# Mutating a nanobody against a Corynebacterium pyocin knob domain-containing protein

Target sequence: MGLRKISEPITTLEQGVDLDTITTTGVYHQNYNVNTSLDLNYPVTSAGLLEVHTPENGAMIYQRYTAFKSGNAFYRGRYMGKWYPWRKILTD

Starting nanobody, numbered sequentially along the chain: EVQLVESGGGLVQTGDSLRLSCAASGSISIIAIMAWFRQAPGKQRELVARVATDGDARYADFAKVRFTISRDTAKQTVYLQMSSLRPEDTAVYYCAVSDRARVYWGQGTQVTVSS

Predicted starting complex, target first:
């Protein structure tokens, strides 16, 4: 029996989602600017793509957020239950 | 499955205080965020405040001075203490729980502040 490669679905983030709670490996998208807020731990108030990765033991969580219109990208990590601040990925 | 029950809304006068409560039934994770949103007639639903399990609280600008959010994690209950209420605070107030990509919403409780 061969292994099948399954495309990973993109999960839509609804209004009210706080990105601090997104700790499962996956790809997520916020479709609307109005649903983003710094108080909900988005790095900017722009719709965008969230990528989440966690190593096997779950002790660390990595998030990357790409803002739709600007293409600006941000990253942060969670270690031992604590989120560290978003940092912008500098280009050029 | 999580269900949310709000209480504490009502009709009050300008300057009054109200305390809203919301209890979650069912299991929510230790990372879940509990929050209050509000929706005034003809307006979009907007965040009022949110609080994490460890008590870390964040407030929309209009709420920072007059409202306090708190949480009893053992009871899975979130509170919103509203003081110095103004007619502009008139809205349906919704409890919400953000728990891993899922958001659960209460049915809302009406707060009406008369002049």
């Amino acid at each position: 029996m061969g292994l099948r490669k399954i495309s990973e679905p993109i999960t839509t983030l609804e209004q009210g989602v706080d990105l601090d709670t997104i700790t499962t490996t996956g790809v997520y998208h916020q479709n609307y600017n109005v649903n983003t807020s710094l108080d909900l731990n988005y790095p900017v108030t722009s719709a965008g793509l969230l990528e989440v990765h966690t190593p096997e033991n779950g002790a660390m969580i990595y998030q990357r957020y790409t803002a739709f219109k600007s293409g600006n990208a941000f990253y942060r990590g969670r270690y031992m239950g604590k989120w560290y601040p978003w940092r912008k990925i500098l280009t050029d | 499955e999580v269900q949310l029950v709000e209480s504490g809304g009502g009709l009050v006068q300008t300057g009054d205080s109200l305390r809203l409560s919301c209890a979650a039934s069912g299991s929510i994770s230790i990372i879940a965020i509990m929050a209050w949103f509000r929706q005034a007639p003809g307006k979009q639903r907007e965040l009022v405040a949110r609080v994490a399990t460890d008590g870390d609280a964040r407030y929309a600008d209009f709420a920072k001075v007059r409202f306090t959010i708190s949480r009893d994690t053992a009871k899975q209950t979130v509170y919103l203490q509203m003081s110095s209420l103004r007619p502009e605070d008139t809205a349906v107030y919704y409890c919400a729980v953000s728990d891993r990509a899922r958001v659960y919403w209460g049915q809302g409780t009406q707060v009406t502040v008369s002049s």

Every structure here is predicted, and the binding outcomes are computed from those structures rather than measured.

## A32->N + R58->K + D99->Q

The binder's A32 (CDR1) and D99 (CDR3) only graze target T21, while its R58 (CDR2) rests against target D39. Together, these mutations are expected to weaken binding relative to the starting design, our first incumbent. The mutant has no reliable placement on the target, so no single mutation can be blamed.

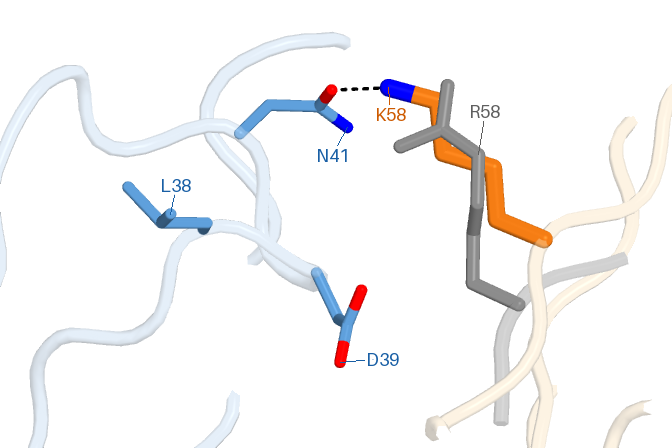
R58->K near target L38, D39 and N41, with the old side chain gray, the new one orange and target residues blue. Throughout, dashed lines are the polar contacts of just the one model drawn; the text counts only contacts that most of the models share.

## I33->K + R50->K + D99->N

I33 in CDR1 packs against target D18 and T21, R50 in CDR2 forms salt bridges with target D18 and D20, and D99 is peripheral. For this mutant, predicted binding is lower, and its position is uncertain. Lysine may replace arginine's broad, charged tip poorly, though the other mutations could also contribute.

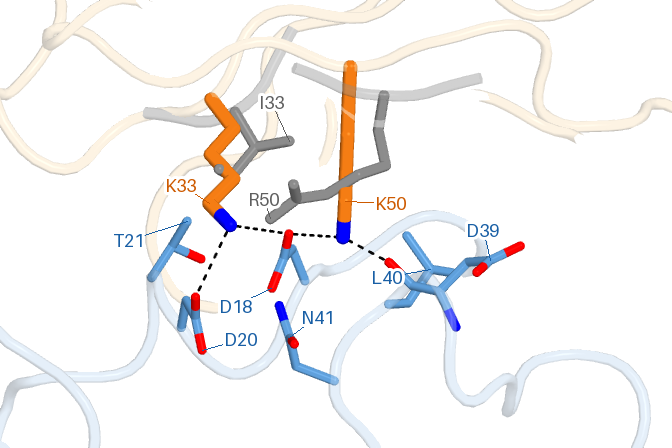
R50->K and I33->K near target D18, D20, T21 and D39.

## R100->K

R100 in CDR3 hydrogen-bonds to target T21 through its backbone. Introduce R100->K and the prediction shows no real shift in binding. The bond survives, as a main-chain interaction can when the side chain changes. Framework Q44 and R45 gain packing against target V34 and Q15, respectively, but the incumbent stays.

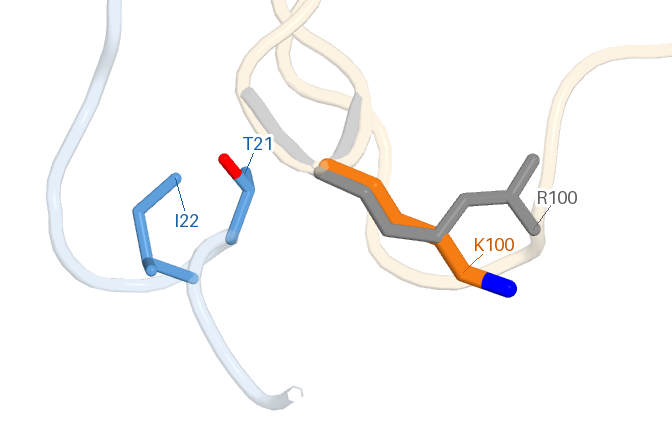
R100->K beside target T21 and I22.

## V103->N

V103 in CDR3 lies against target G16 and V17. With V103->N, the modelled association is strongly disfavored relative to the incumbent, and no convincing complex emerges. A glycine and a valine offer a largely nonpolar surface, where asparagine would probably shed water without finding enough new partners.

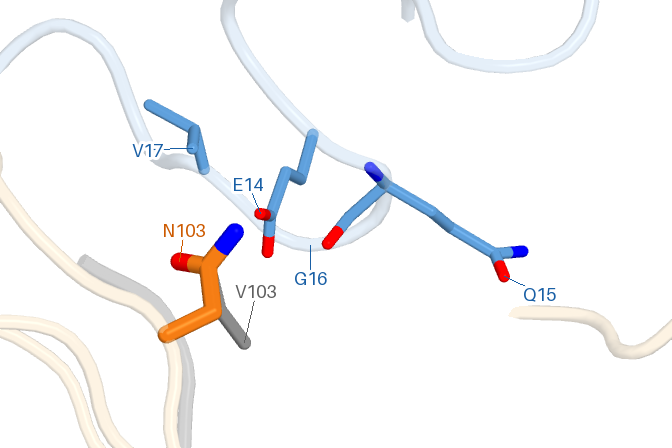
V103->N, overlaid on the incumbent's pose, near target Q15, G16 and V17.

## I31->D + S98->T + R100->N

I31 in CDR1 contacts target T21 and T23. In CDR3, S98 packs against target V17 and hydrogen-bonds to the backbone of D18, while R100 holds target T21 through its main chain. So edited, the binder is predicted to bind about as strongly as before, and the incumbent stays.

N100 keeps the T21 bond and adds hydrogen bonds to target T24 and the T23 backbone. T98 packs against target V17 and T21, bonding to the G16 backbone instead of D18. However, D31 only brushes target T21 and R78, and R50 loses its salt bridge to target D20. Gains and losses may cancel.

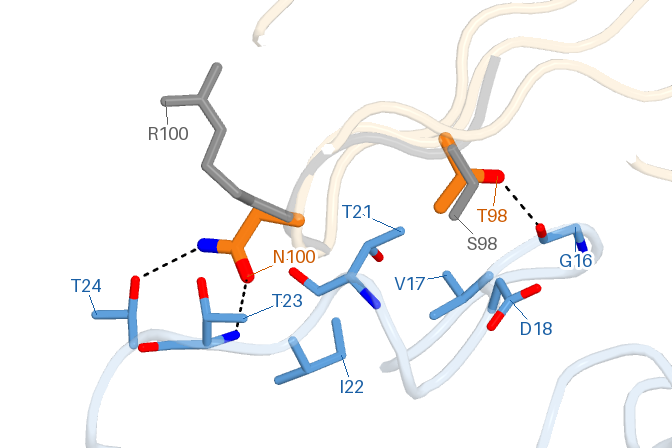
R100->N and S98->T near target G16, V17, T21, T23 and T24.

## I33->V + R50->L + S98->A

All three original residues meet target D18: I33 by packing, R50 by a salt bridge and S98 by a hydrogen bond. The predicted binding outlook is strongly negative, with no settled binding mode. Leucine lacks the charge and alanine the hydroxyl, so lost polar interactions are a plausible, though unisolated, cause.

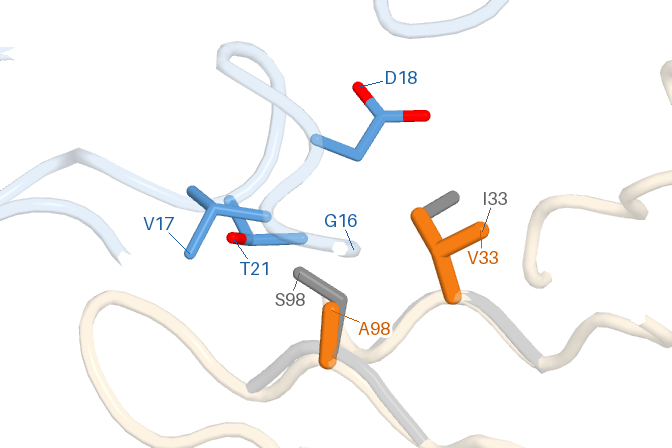
S98->A and I33->V, overlaid on the incumbent's pose, near target V17, D18 and T21.

## R100->N

The incumbent's R100 engages target T21 through its backbone. On its own, R100->N is expected to improve binding, and this mutant becomes the incumbent. N100 keeps that bond and adds one to target T24. A short amide seems well placed to reach this threonine-rich loop. The earlier triple mutant's neutral result now suggests that I31->D, S98->T or both carried a cost.

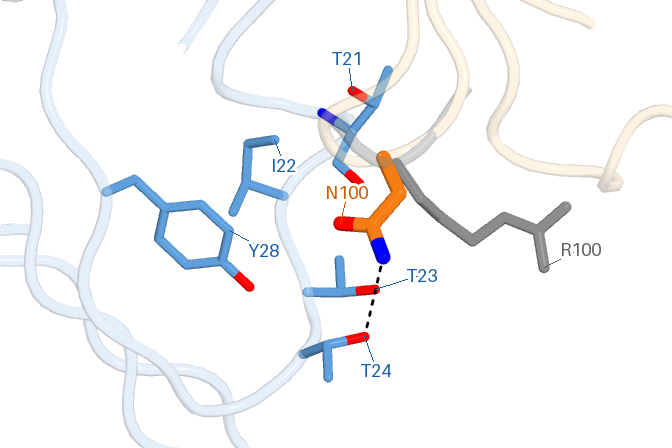
R100->N near target T21, T23 and T24.

## I30->S + I33->V + R58->K

I30 in CDR1 has no lasting target contact. I33 packs against target D18 and T21, and R58 meets target D39 and, in this incumbent, hydrogen-bonds to N41. For this combination, computed binding is higher, and all three mutations are carried forward.

V33 and K58 keep their predecessors' partners, and S30 stays off the interface, so the contacts do not explain the gain. Both I33->V and R58->K appeared in weaker mutants earlier, showing how a combination can hide an acceptable mutation.

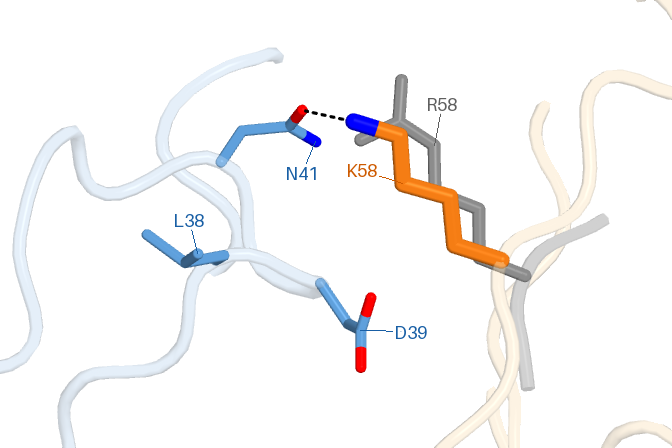
R58->K near target L38, D39 and N41.

## S98->H

S98 now packs against target V17 and hydrogen-bonds to both target T21 and the D18 backbone. Introduce S98->H and the model gives a steep decline in binding, with no dependable pose. Histidine can form hydrogen bonds, but its ring is probably too bulky for the space serine occupies.

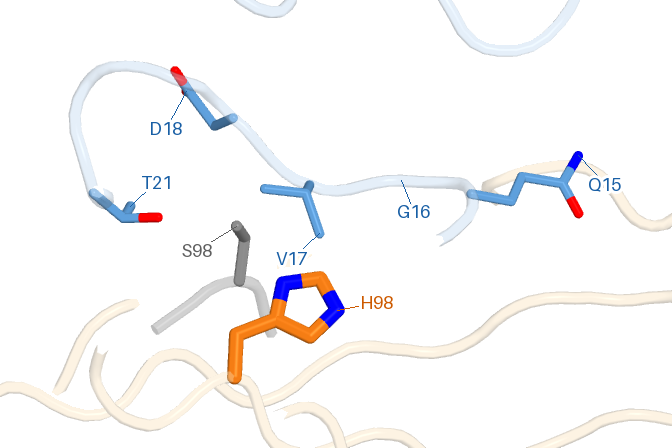
S98->H near target G16, V17, D18 and T21.

## R50->K + D54->N + V103->D

R50 pairs with target D18 and D20, D54 in CDR2 makes no persistent contact, and V103 covers target G16 and V17. For this mutant, the predicted association is heavily disfavored, and its orientation is unresolved. A carboxylate on that nonpolar patch is a likely liability, as is disturbing the salt bridges.

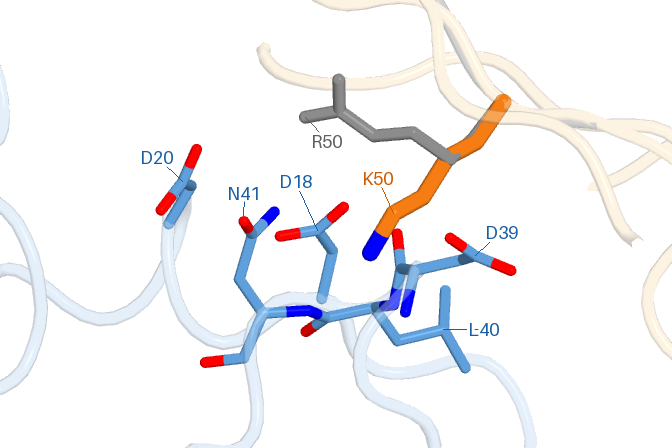
R50->K, overlaid on the incumbent's pose, near target D18, D20 and D39.

## S98->K

Serine's small hydroxyl sits close to target T21 and the D18 backbone. With S98->K, the binder is predicted to bind far less strongly and cannot be placed reliably. A positive charge near D18 might look attractive, but lysine's long chain likely overshoots the site.

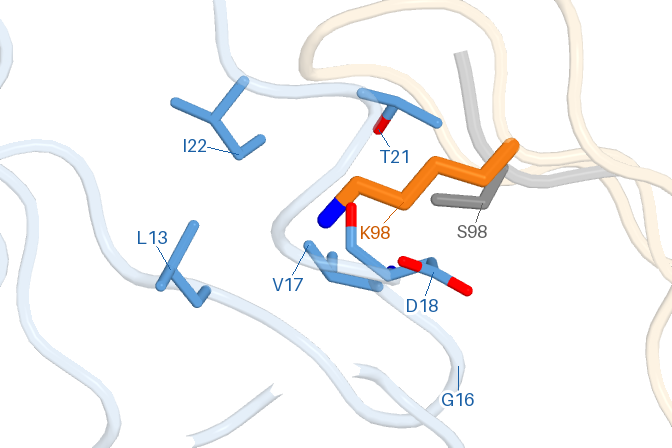
S98->K, overlaid on the incumbent's pose, near target V17, D18 and T21.

## I31->H + S98->F + V103->K

I31 contacts target T21 and T23, while S98 and V103 flank target V17. The computed binding outlook is very poor, and no trustworthy complex forms. Every replacement is larger, so crowding is plausible, and F98 also removes the hydroxyl. Their separate effects are unknown.

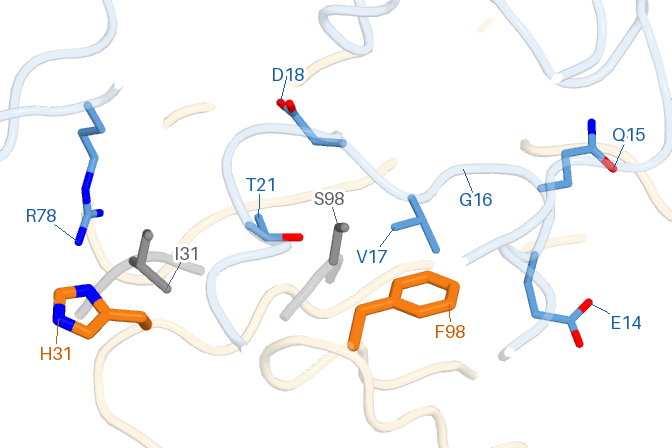
S98->F and I31->H near target V17, D18, T21 and R78.

## I31->V + N100->K + V103->Y

I31 and N100 both engage target T21 and T23, the former by packing and the latter by hydrogen bonds. V103 sits on target G16 and V17. These mutations are expected to weaken binding greatly, and the pose is left uncertain. Lysine at 100 earlier matched arginine, so it probably forfeits asparagine's advantage, while tyrosine may be too large at 103.

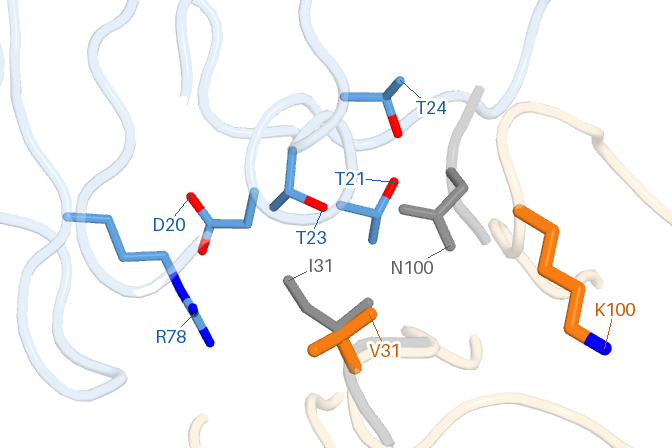
I31->V and N100->K, overlaid on the incumbent's pose, near target T21, T23 and T24.

## A101->S

A101 in CDR3 rests against target Y28. For A101->S, predicted binding is much lower. The nanobody adopts a different pose, in which S101 only skims target Y79. Alanine's methyl may suit the aromatic ring better than a hydroxyl does, although that alone hardly explains so large a rearrangement.

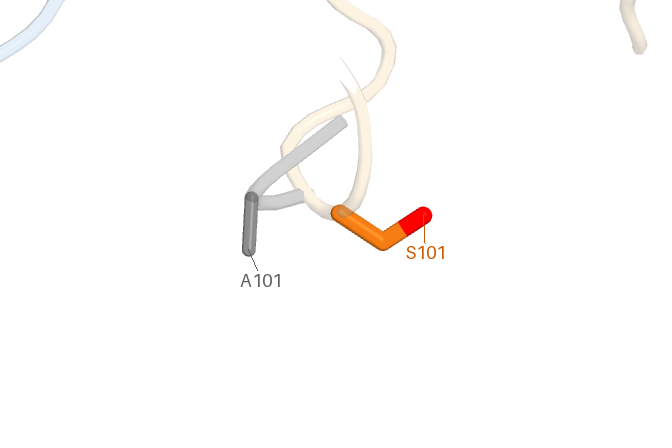
A101->S, with the old binder overlaid on the new pose and no target residue close enough to draw.

## V33->L + K58->L + N100->Q

V33 packs against target D18 and T21, K58 meets target D39 and N41, and N100 bonds to target T21 and T23. Introduce these mutations and modelled binding falls sharply, with no clear docking position. L58 cannot make a side-chain hydrogen bond to N41, Q100 pushes the amide farther out, and L33 changes the packing shape. Any of these could matter.

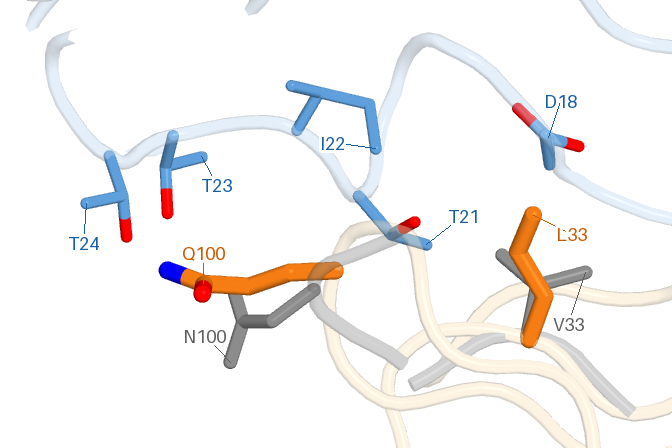
N100->Q and V33->L, overlaid on the incumbent's pose, near target D18, T21 and T23.

## R50->K

R50 bridges target D18 and D20. With R50->K alone, the predicted association is strongly disfavored relative to the incumbent. K50 keeps the D18 salt bridge and bonds to the target's D39 backbone, but lets go of D20. The binder also loses V33's packing on D18, L47's packing on D39 and an R45 hydrogen bond to Q15.

Charge alone is evidently not enough. Arginine's wide guanidinium group can span both aspartates and probably helps seat the rest of the interface.

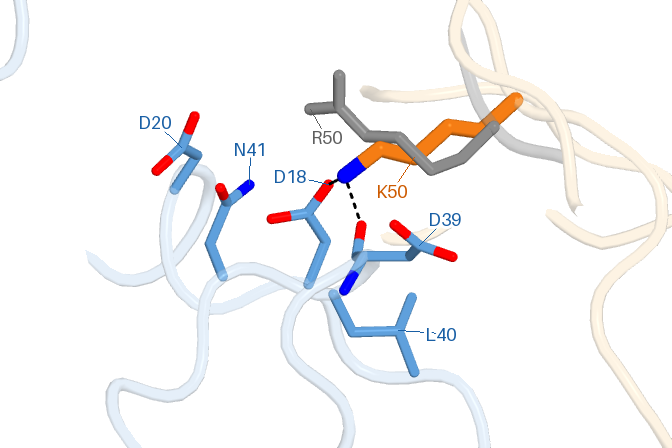
R50->K near target D18, D20 and D39.

## I31->T + A32->S + S98->I

I31 packs against target T21 and T23, A32 grazes T21, and S98 bonds to target D18 and T21. If edited this way, the binder is expected to bind much less strongly.

I98 touches target G16, V17, D18 and T21 but loses serine's hydrogen bonds. T31 makes only glancing contact, S32 makes no steady contact, and the binder's D56 comes close to the like-charged target D20. Contacts from V33, R45 and W105 also drop away, suggesting that the extra bulk unseats the binder.

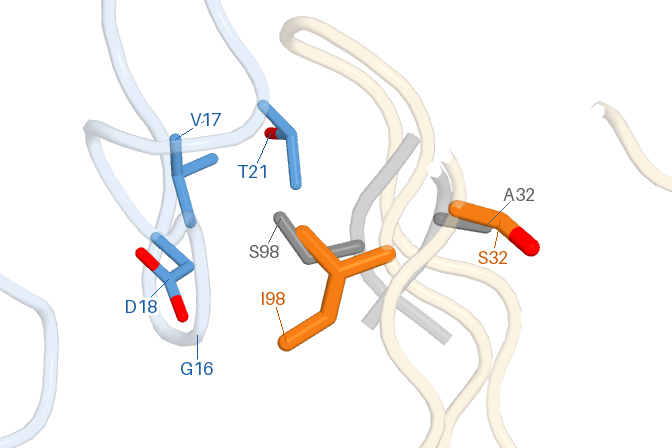
S98->I and A32->S near target G16, V17, D18 and T21.

## S98->L

S98 combines packing on target V17 with hydrogen bonds to target D18 and T21. The predicted binding outlook for S98->L is strongly negative. L98 packs against target G16 and D18 without those bonds. Again, V33 leaves target D18, and R45 and W105 lose contacts with target Q15. A single larger, nonpolar residue here appears sufficient to disturb distant contacts.

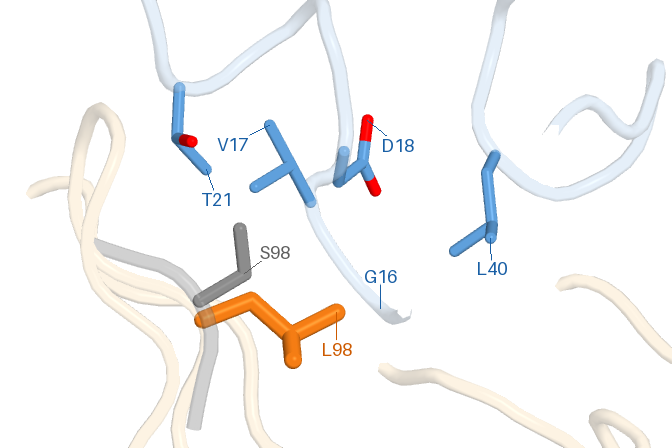
S98->L near target G16, V17, D18 and T21.

## I31->D + S98->A + A101->P

I31 lies on target T21 and T23, S98 bonds to target D18 and T21, and A101 meets target Y28. This combination is expected to weaken binding severely, and it yields no credible pose. Alanine is small but lacks the hydroxyl, proline may distort CDR3, and aspartate packed poorly at 31 before. The cost cannot be divided among them.

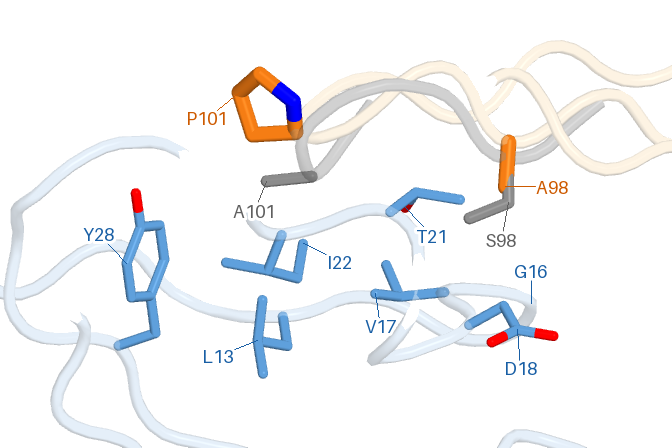
S98->A and A101->P, overlaid on the incumbent's pose, near target D18, T21 and Y28.

## What this target wants from a binder

The best design carries I30->S + I33->V + R58->K + R100->N. It is predicted to bind far better than the starting nanobody, though confidence in its interface is only moderate.

Final sequence: EVQLVESGGGLVQTGDSLRLSCAASGSISSIAVMAWFRQAPGKQRELVARVATDGDAKYADFAKVRFTISRDTAKQTVYLQMSSLRPEDTAVYYCAVSDNARVYWGQGTQVTVSS

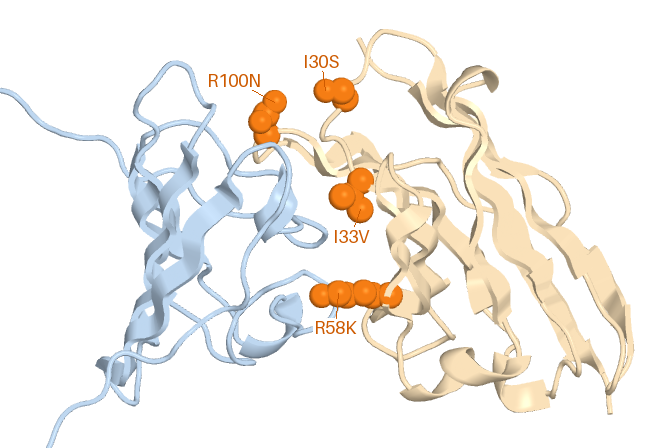
The final complex, with the target pale blue, the binder pale orange and the side chains that differ from the start as orange spheres.

The predictions favor a close fit along the target's Q15 to T24 stretch. They prefer arginine at binder position 50 to span target D18 and D20, and a small hydroxyl at 98 to bond with T21 and the D18 backbone. Serine serves best there, while threonine was tolerated in one combination. At 100, asparagine adds a hydrogen bond to target T23 or T24.

Around these polar contacts, the models favor compact nonpolar residues: I31 against target T21 and T23, valine or isoleucine at 33 against D18 and T21, A101 against Y28, and V103 against G16 and V17. Lysine or arginine at 58 reaches target D39 and N41. Framework F37, Q44, R45, L47 and W105 also contact the target but were never mutated.

The predictions argue against bulky residues at 98, polar replacements at 101 or 103, and lysine at 50, even though it keeps the charge.